The target was a bacterial glutaredoxin.

Target sequence: MPQVKVYTTAYCPYCVRAKSLLTNKGVPFDEINLEGKHQELLDLKEKTGMRTVPQIFVGDHFVGGFQELSAINQSGELDRLLNQD

Starting nanobody, numbered sequentially along the chain: QVQLQESGGGLVQAGGSLRLSCAASEHSFSRYNLGWFRQAPGKEREFVAAIDGIDGITYYADSVKGRFTISRDNAKRTQYLQMSSLKPEDTAVYYCAAHEDTYDFSLLDEWDYWGQGTQVTVSS

Predicted structure:
């Protein structure tokens, strides 16, 4: 099972929703909280092209934010990504 | 179109408690994210607490965690900030706020609707 990473900040409701989705699905993940880490957050946003959090990765695959995570969970694509090594 | 009105401010001794209320207009209160901010003289308005409109999860600034509690009563279209163990540094004008879709509760520009403010003064 690939490593799942969720980049978050402290007061982010969609970050909580993304973590809840993964927890309810039984998917282990690493949370990387970037609150107060302005340069790291800017670097992440430049790398992915996404200006908001959460930012979610399955292995090296960039999923996006909560809306993208929810969509691929419903379609079955998330299960496919999680079964890759 | 959401109108917000704060009440319950006043003078309280350090260590005391105070409950602020924020009444909203009749529209769609139950699905709004609700929040409190405060502004001390000569300082920028800062985040205090928020409650998510969808899942009811609460968020607090580090400076108030364990002392303040945000809650809501949808039937009365009112949100509350229960403040306990008050300190002189809590002295400020407190503003309630509302918005439907917020990505970061701590950012002022994420909130469209604001009350006029209520003064809280904590004496030593």
């Amino acid at each position: 099972m690939p490593q799942v990473k969720v980049y978050t900040t402290a007061y982010c409701p969609y970050c909580v929703r993304a973590k809840s989705l993964l927890t309810n699905k039984g998917v282990p993940f690493d949370e990387i909280n970037l609150e107060g880490k302005h340069q790291e957050l800017l670097d992440l946003k430049e790398k992915t092209g996404m200006r908001t959090v959460p930012q979610i990765f399955v292995g090296d695959h960039f999923v996006g934010g909560f809306q993208e995570l929810s969509a691929i969970n419903q379609s079955g694509e998330l299960d496919r990504l999680l079964n890759q090594d | 179109q959401v109108q917000l009105q704060e009440s319950g401010g006043g003078l309280v001794q350090a260590g005391g408690s105070l409950r602020l209320s924020c009444a909203a207009s009749e529209h769609s209160f139950s699905r709004y994210n609700l929040g409190w901010f405060r502004q001390a003289p000569g300082k920028e308005r800062e985040f205090v607490a928020a409650i998510d409109g969808i899942d009811g999860i609460t968020y607090y600034a580090d400076s108030v965690k364990g002392r303040f509690t945000i809650s809501r009563d949808n039937a009365k279209r009112t949100q509350y900030l229960q403040m306990s163990s008050l300190k002189p540094e809590d002295t400020a004008v407190y503003y309630c706020a509302a918005h439907e879709d917020t990505y970061d509760f701590s950012l002022l520009d994420e909130w469209d609707y604001w009350g006029q403010g209520t003064q809280v003064t904590v004496s030593s």

All the structures and binding changes described here were predicted by computer rather than observed in an experiment.

The first trial changed the binder's Tyr103 to Asp and Asp104 to Asn, both in CDR3. Tyr103 had rested against the target's Tyr14 and Thr52, while Asp104 grazed its Thr9, Tyr11 and Pro13. Predicted binding was far weaker, so the starting design remained the parent, the best design so far and the basis for further mutations. The variant had no reliable bound structure. Trading an aromatic ring for a short acid may have cost packing, though the two mutations could not be judged separately.

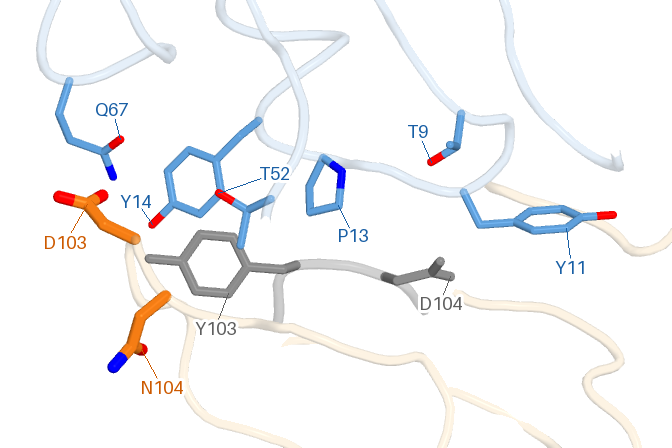
Tyr103 to Asp and Asp104 to Asn, overlaid on the parent's pose, with old side chains in gray, new ones in orange and target residues, including Tyr14 and Thr52, in blue. Here and below, any dashes link polar atoms that lie close in one sampled model; the discussion ignores those that don't recur across predictions.

Next came Ile57 to Arg in CDR2 and Thr102 to Ile in CDR3. Ile57 had only brushed the target's Val16, and Thr102 its Pro13 and Tyr14. This variant was predicted to bind more tightly and became the parent. Arg57 settled against Val16, while Ile102 stayed at the margin, and the binder's Asp104 now lay near the similarly charged target Glu35. Arginine's long hydrocarbon stem may have reached the valine more easily, but either mutation could have supplied the gain.

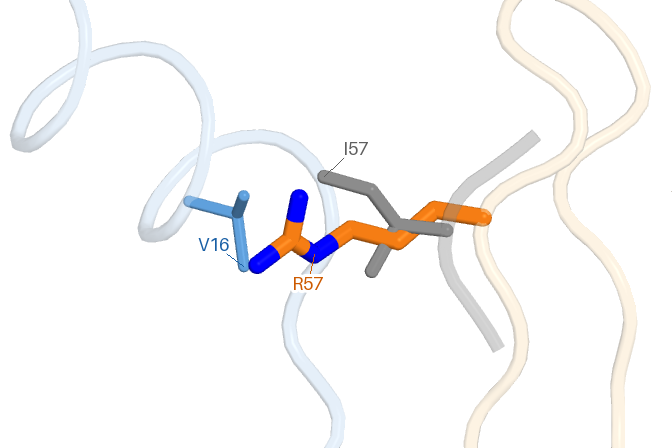
Ile57 to Arg, beside the target's Val16.

The third trial changed Phe105 to Ile in CDR3. The phenylalanine had lain against the target's Tyr11 and Pro13, with a backbone-to-backbone hydrogen bond to Tyr11. The mutation was predicted to be severely damaging and was dropped. The complex could not be modelled with confidence, but a shorter, branched side chain was plausibly a poor substitute for a flat face against two rings.

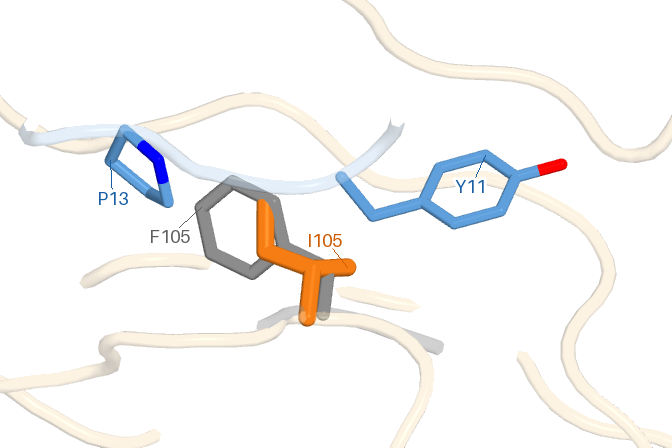
Phe105 to Ile, with the target's Tyr11 and Pro13.

Ile54 to Phe in CDR2 was then paired with Leu108 to Pro in CDR3. Ile54 had just reached the target's Arg17, and Leu108 had no lasting contact. The pair was expected to enhance affinity, and both mutations were carried forward. Phe54 packed against Arg17, perhaps because an aromatic face suits arginine's flat, positively charged tip. Pro108 made no consistent contact, although it might have helped by stiffening the loop.

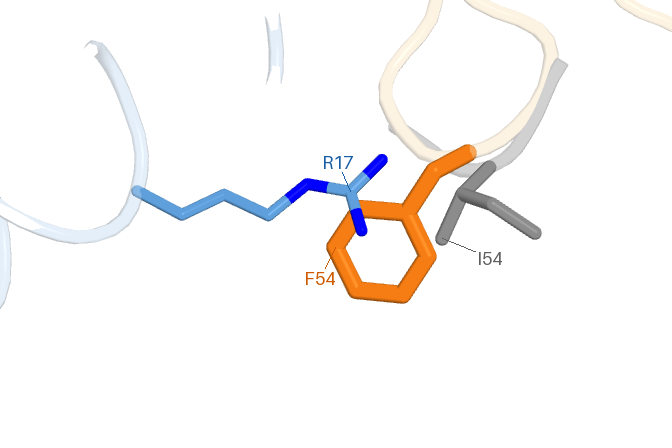
Ile54 to Phe, next to the target's Arg17.

The fifth trial changed Tyr59 to Gly, at a CDR2 position that leaned on the target's Tyr11. The variant was expected to be a much weaker binder, and the parent was kept. No dependable pose emerged. Glycine removes the whole side chain and loosens the backbone, and either effect could have been responsible.

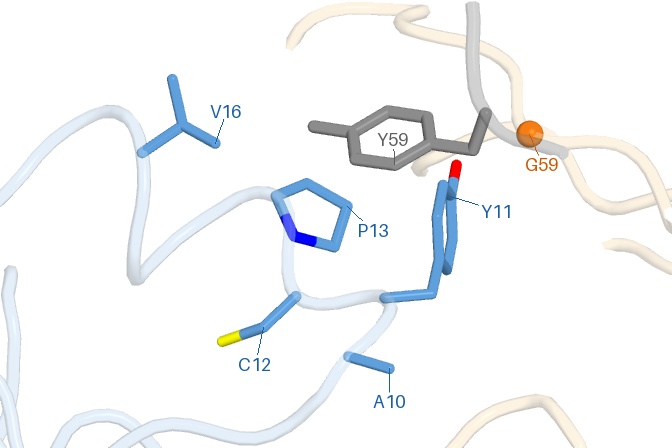
Tyr59 to Gly, with target residues including Tyr11 and Val16.

Asp52 to Glu followed, also in CDR2, where the aspartate formed a salt bridge with the target's Arg17. This was expected to reduce affinity sharply and was not retained. Glu52 still made the salt bridge, but the binder's Phe54 lost its packing against the same arginine. One extra carbon was apparently enough to upset the way two binder residues shared a partner.

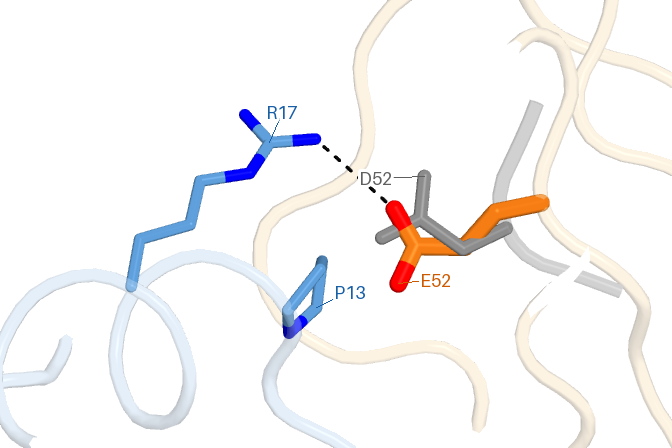
Asp52 to Glu, with the target's Pro13 and Arg17.

The seventh trial combined Arg57 to Val with Asp104 to Leu. Arg57 had contacted the target's Val16, and Asp104 had sat near its Glu35. Predicted binding was far weaker, leaving the parent in place. With no trustworthy structure, the cause was unclear, but any relief from removing a like charge seemed outweighed, perhaps by lost packing or an altered loop.

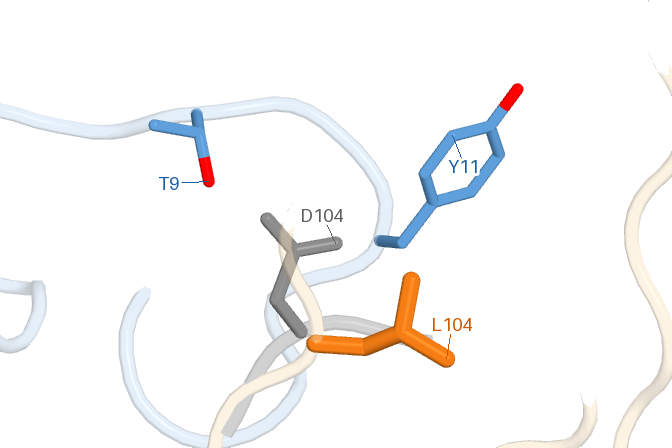
Asp104 to Leu, near the target's Thr9 and Tyr11.

Tyr103 to Glu was tried alone, replacing the ring that met the target's Tyr14 and Thr52. The variant was predicted to bind more weakly and was set aside. Glu103 kept both contacts, but the binder's Asp101 no longer packed against Tyr14. The ring at 103 may therefore have helped organize its neighbors around that target tyrosine.

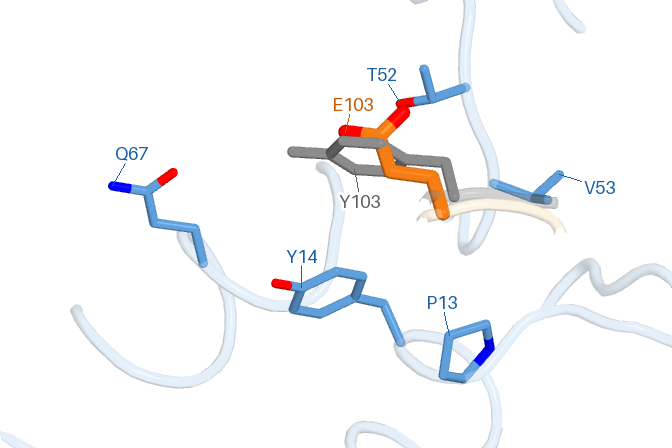
Tyr103 to Glu, with target residues including Tyr14, Thr52 and Gln67.

The ninth trial changed Tyr103 to Trp and Asp104 to Gly, the first lying against the target's Tyr14 and Thr52 and the second near its Glu35. Together they were predicted to be highly damaging, and neither was kept. The binding pose was uncertain. Tryptophan may have been too bulky, or glycine may have left CDR3 too flexible.

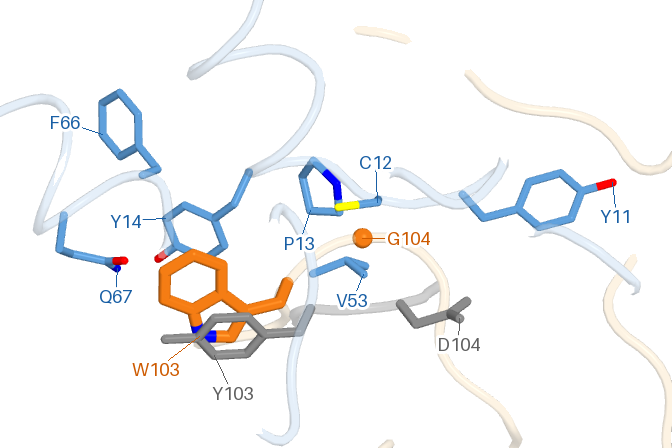
Tyr103 to Trp and Asp104 to Gly, overlaid on the parent's pose, with the target's Tyr11, Tyr14 and Gln67.

Asp52 to Glu then appeared alongside Tyr103 to Gln, altering the salt bridge partner of the target's Arg17 and the ring beside its Tyr14 and Thr52. This variant was expected to be a far weaker binder and was discarded. The new residues preserved those contacts, yet the binder's Phe54 lost its packing with Arg17, as did its Asp101 with Tyr14. Both losses echoed the single mutations at these positions, suggesting that each change disturbed a neighbor.

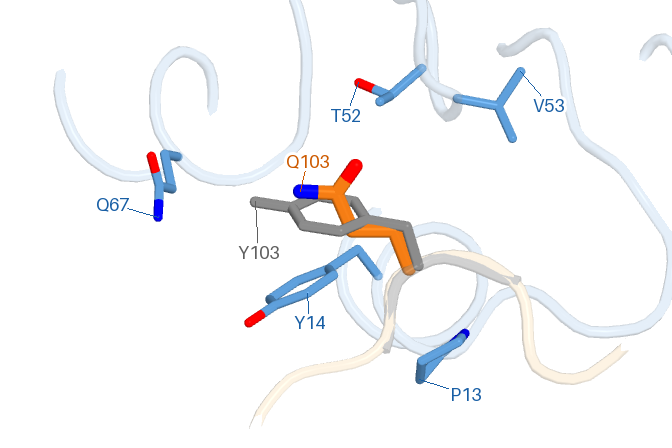
Tyr103 to Gln, among target residues including Tyr14 and Thr52.

The eleventh trial changed Phe54 to Val and Tyr59 to His, whose rings had rested on the target's Arg17 and Tyr11, respectively. Predicted binding was much weaker, so the parent stood. Val54 still met Arg17, but His59 had left Tyr11 and only skimmed the target's Val16. Losing the contact between the two tyrosines was a likely cause, although the smaller residue at 54 could have contributed.

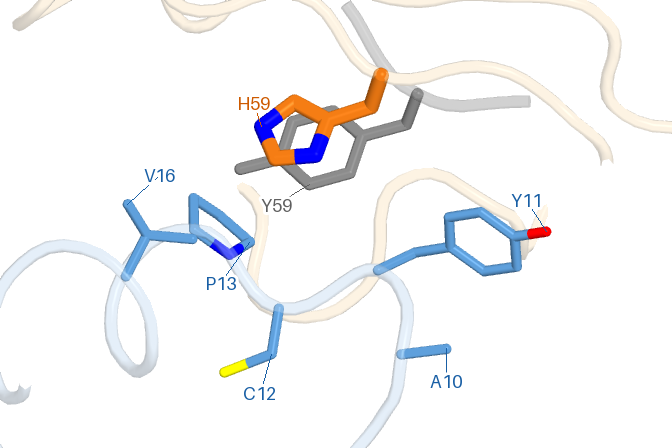
Tyr59 to His, with target residues including Tyr11 and Val16.

Phe54 to Ile came next, with Phe105 to Leu. Phe54 had lain on the target's Arg17, and Phe105 on its Tyr11 and Pro13. The combination was expected to reduce affinity and was not adopted. All those contacts survived, as did the backbone hydrogen bond to Tyr11, so they did not explain the decline. Aliphatic side chains may simply have fitted less closely than rings.

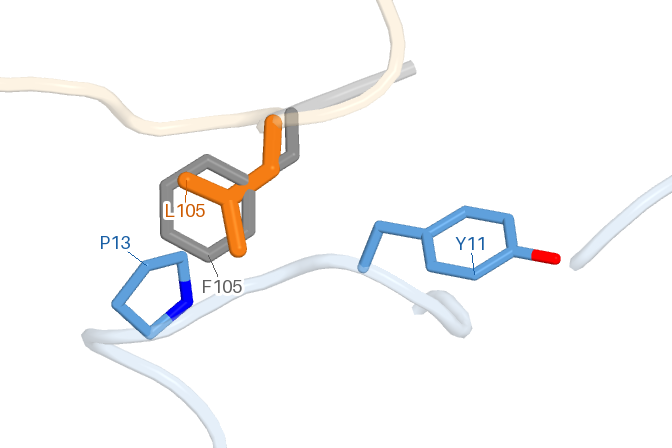
Phe105 to Leu, beside the target's Tyr11 and Pro13.

The thirteenth trial joined Asn33 to Asp in CDR1 with Phe54 to Ile. Asn33 had no regular partner on the target, while Phe54 contacted the target's Arg17. The variant was predicted to bind more weakly, and the parent was retained. Asp33 gained no stable contact, and Ile54 still reached Arg17. The result fitted a preference for a ring at 54, though an indirect effect of the new charge was also possible.

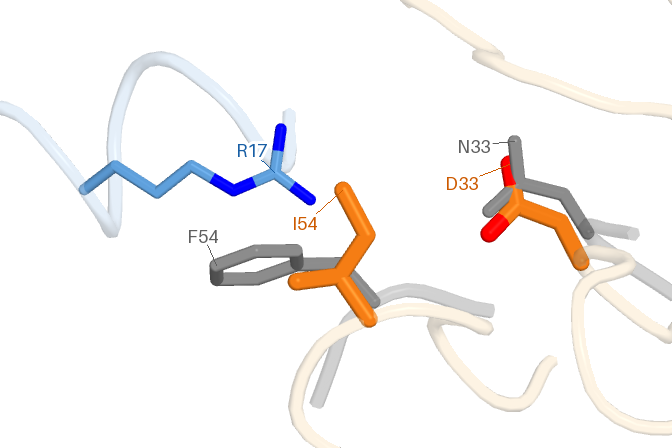
Phe54 to Ile and Asn33 to Asp, with the target's Arg17.

Another trial coupled Phe54 to Ile with Tyr59 to Arg, replacing the rings against the target's Arg17 and Tyr11. It was predicted to be very damaging and went no further. The nanobody could not be placed reliably. Because the drop exceeded those of the other pairs containing Phe54 to Ile, suspicion fell mainly on position 59, without proof.

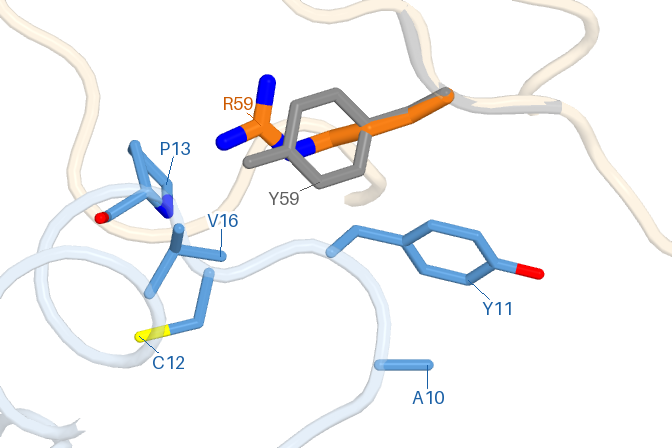
Tyr59 to Arg, overlaid on the parent's pose, near the target's Tyr11 and Val16.

The fifteenth trial changed Phe105 to Asp, at the residue that covered the target's Tyr11 and Pro13 and hydrogen-bonded to its backbone. Predicted binding was far weaker, and the mutation was rejected. There was no convincing complex to inspect, but a small acid would be costly to bury and would probably offer those rings little packing.

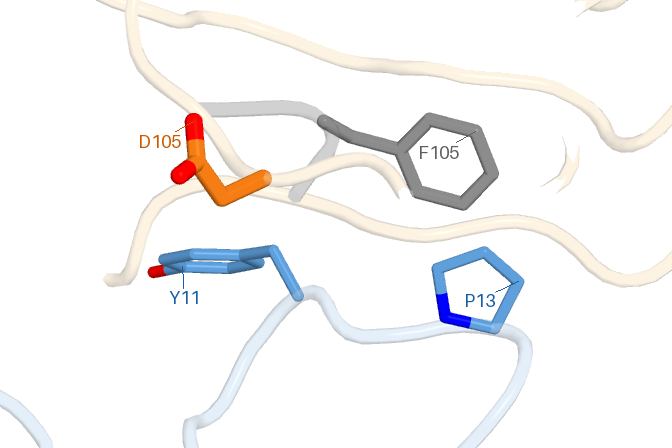
Phe105 to Asp, overlaid on the parent's pose, with the target's Tyr11 and Pro13.

Asp52 to Ile and Phe105 to Tyr were then tried together. Asp52 had paired with the target's Arg17, and Phe105 had sat against its Tyr11 and Pro13. The variant was expected to be a much weaker binder, and the parent stayed. Its pose was unresolved. Isoleucine cannot form a salt bridge, which might have been reason enough, so the effect of the added hydroxyl at 105 remained unknown.

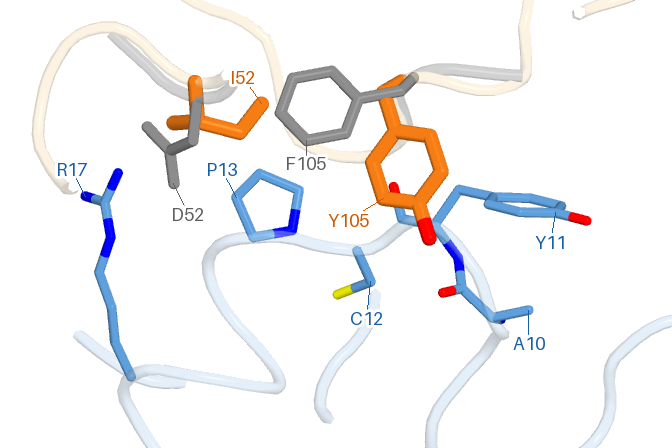
Phe105 to Tyr and Asp52 to Ile, overlaid on the parent's pose, with the target's Tyr11, Pro13 and Arg17.

The seventeenth trial changed Phe54 to Asn and, in CDR3, Asp101 to Gln. Phe54 had contacted the target's Arg17, while Asp101 both packed against and hydrogen-bonded to its Tyr14. The pair was expected to reduce affinity and was left behind. The new residues kept all these interactions, so the contacts offered no clear explanation.

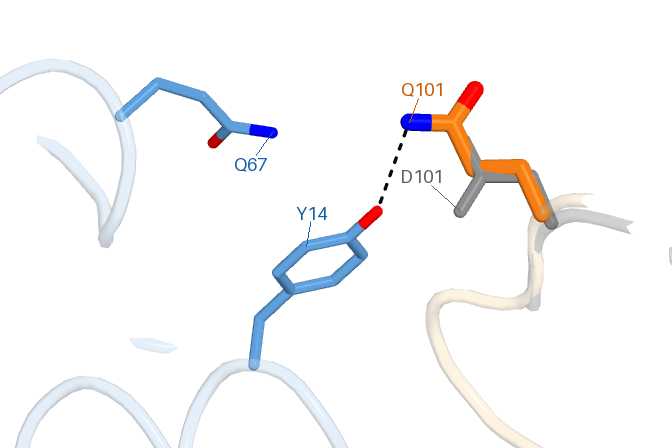
Asp101 to Gln, with the target's Tyr14 and Gln67.

Ser106 to Arg altered a CDR3 residue that had rested against the target's Tyr11. It was predicted to be advantageous, and the variant became the parent. Arg106 kept that contact and added a hydrogen bond to the backbone of the target's Ala10 and a salt bridge with its Glu35. In the binder's framework, Tyr60 gained a backbone hydrogen bond to Tyr11, while in CDR2 Arg57 lost its packing against the target's Val16. The long, positive side chain probably helped by reaching polar partners beyond serine's range.

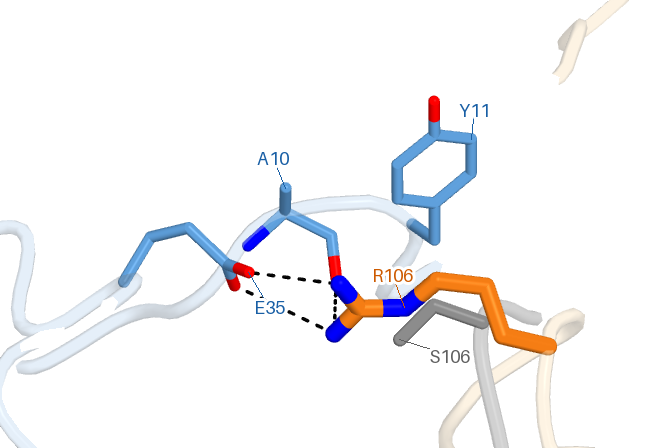
Ser106 to Arg, with the target's Ala10, Tyr11 and Glu35.

The nineteenth trial changed Asp101 to Asn and Ile102 to Leu. Asp101 had held the target's Tyr14 through packing and a hydrogen bond, and Ile102 had lightly touched its Pro13 and Tyr14. The variant was predicted to bind far more weakly and was not kept. Asn101 retained the hydrogen bond but lost the packing, while Leu102 remained peripheral. Either the missing charge or a shift in the loop could have loosened the fit around Tyr14.

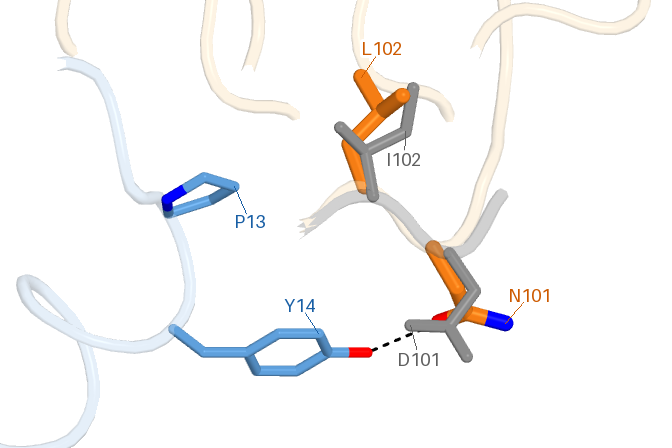
Asp101 to Asn and Ile102 to Leu, beside the target's Pro13 and Tyr14.

The best design overall came from the eighteenth trial and carried Ile54 to Phe, Ile57 to Arg, Thr102 to Ile, Ser106 to Arg and Leu108 to Pro. It was predicted to bind far more tightly than the starting nanobody, with a confidently modelled interface.

Final sequence: QVQLQESGGGLVQAGGSLRLSCAASEHSFSRYNLGWFRQAPGKEREFVAAIDGFDGRTYYADSVKGRFTISRDNAKRTQYLQMSSLKPEDTAVYYCAAHEDIYDFRLPDEWDYWGQGTQVTVSS

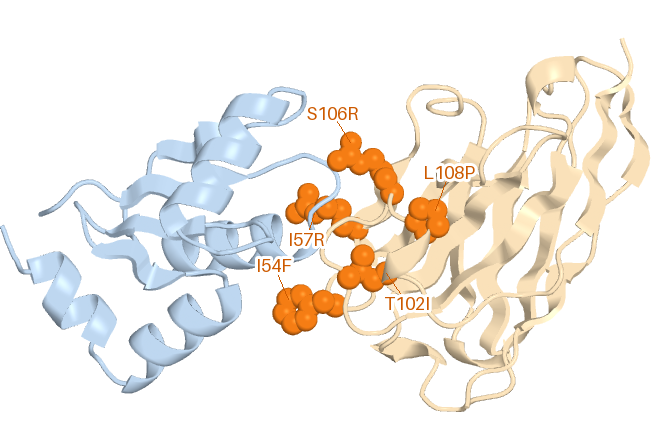
The whole final complex, with the target in pale blue, the binder in pale orange and the side chains that differ from the start as orange spheres.

The predictions favored a binder that engaged three target residues: Tyr11, Tyr14 and Arg17. Around Tyr11, the binder supplied the rings of Tyr59, Phe105 and the untested framework residue Phe47, with backbone hydrogen bonds from Tyr60 and Phe105. A long, positive arginine at 106 extended this patch to the target's Ala10 and Glu35. At Tyr14, the preferred binder residues were the short acid Asp101 and the aromatic Tyr103, which also met the target's Thr52 and, in the final design, hydrogen-bonded to its Gln67. At Arg17, the predictions favored a salt bridge from the binder's Asp52, probably with a ring at 54 beside it, although that position was never changed alone.

They argued against lengthening the binder's acid at 52, stripping the rings from 59 or 105, or putting an acid at 103. Changes to its Asp101 and Asp104 also fared poorly, though only paired mutations were tried. Several variants kept their own contacts while a neighbor lost one, so the favored side chains were those that suited the target and also let nearby binder residues stay against it.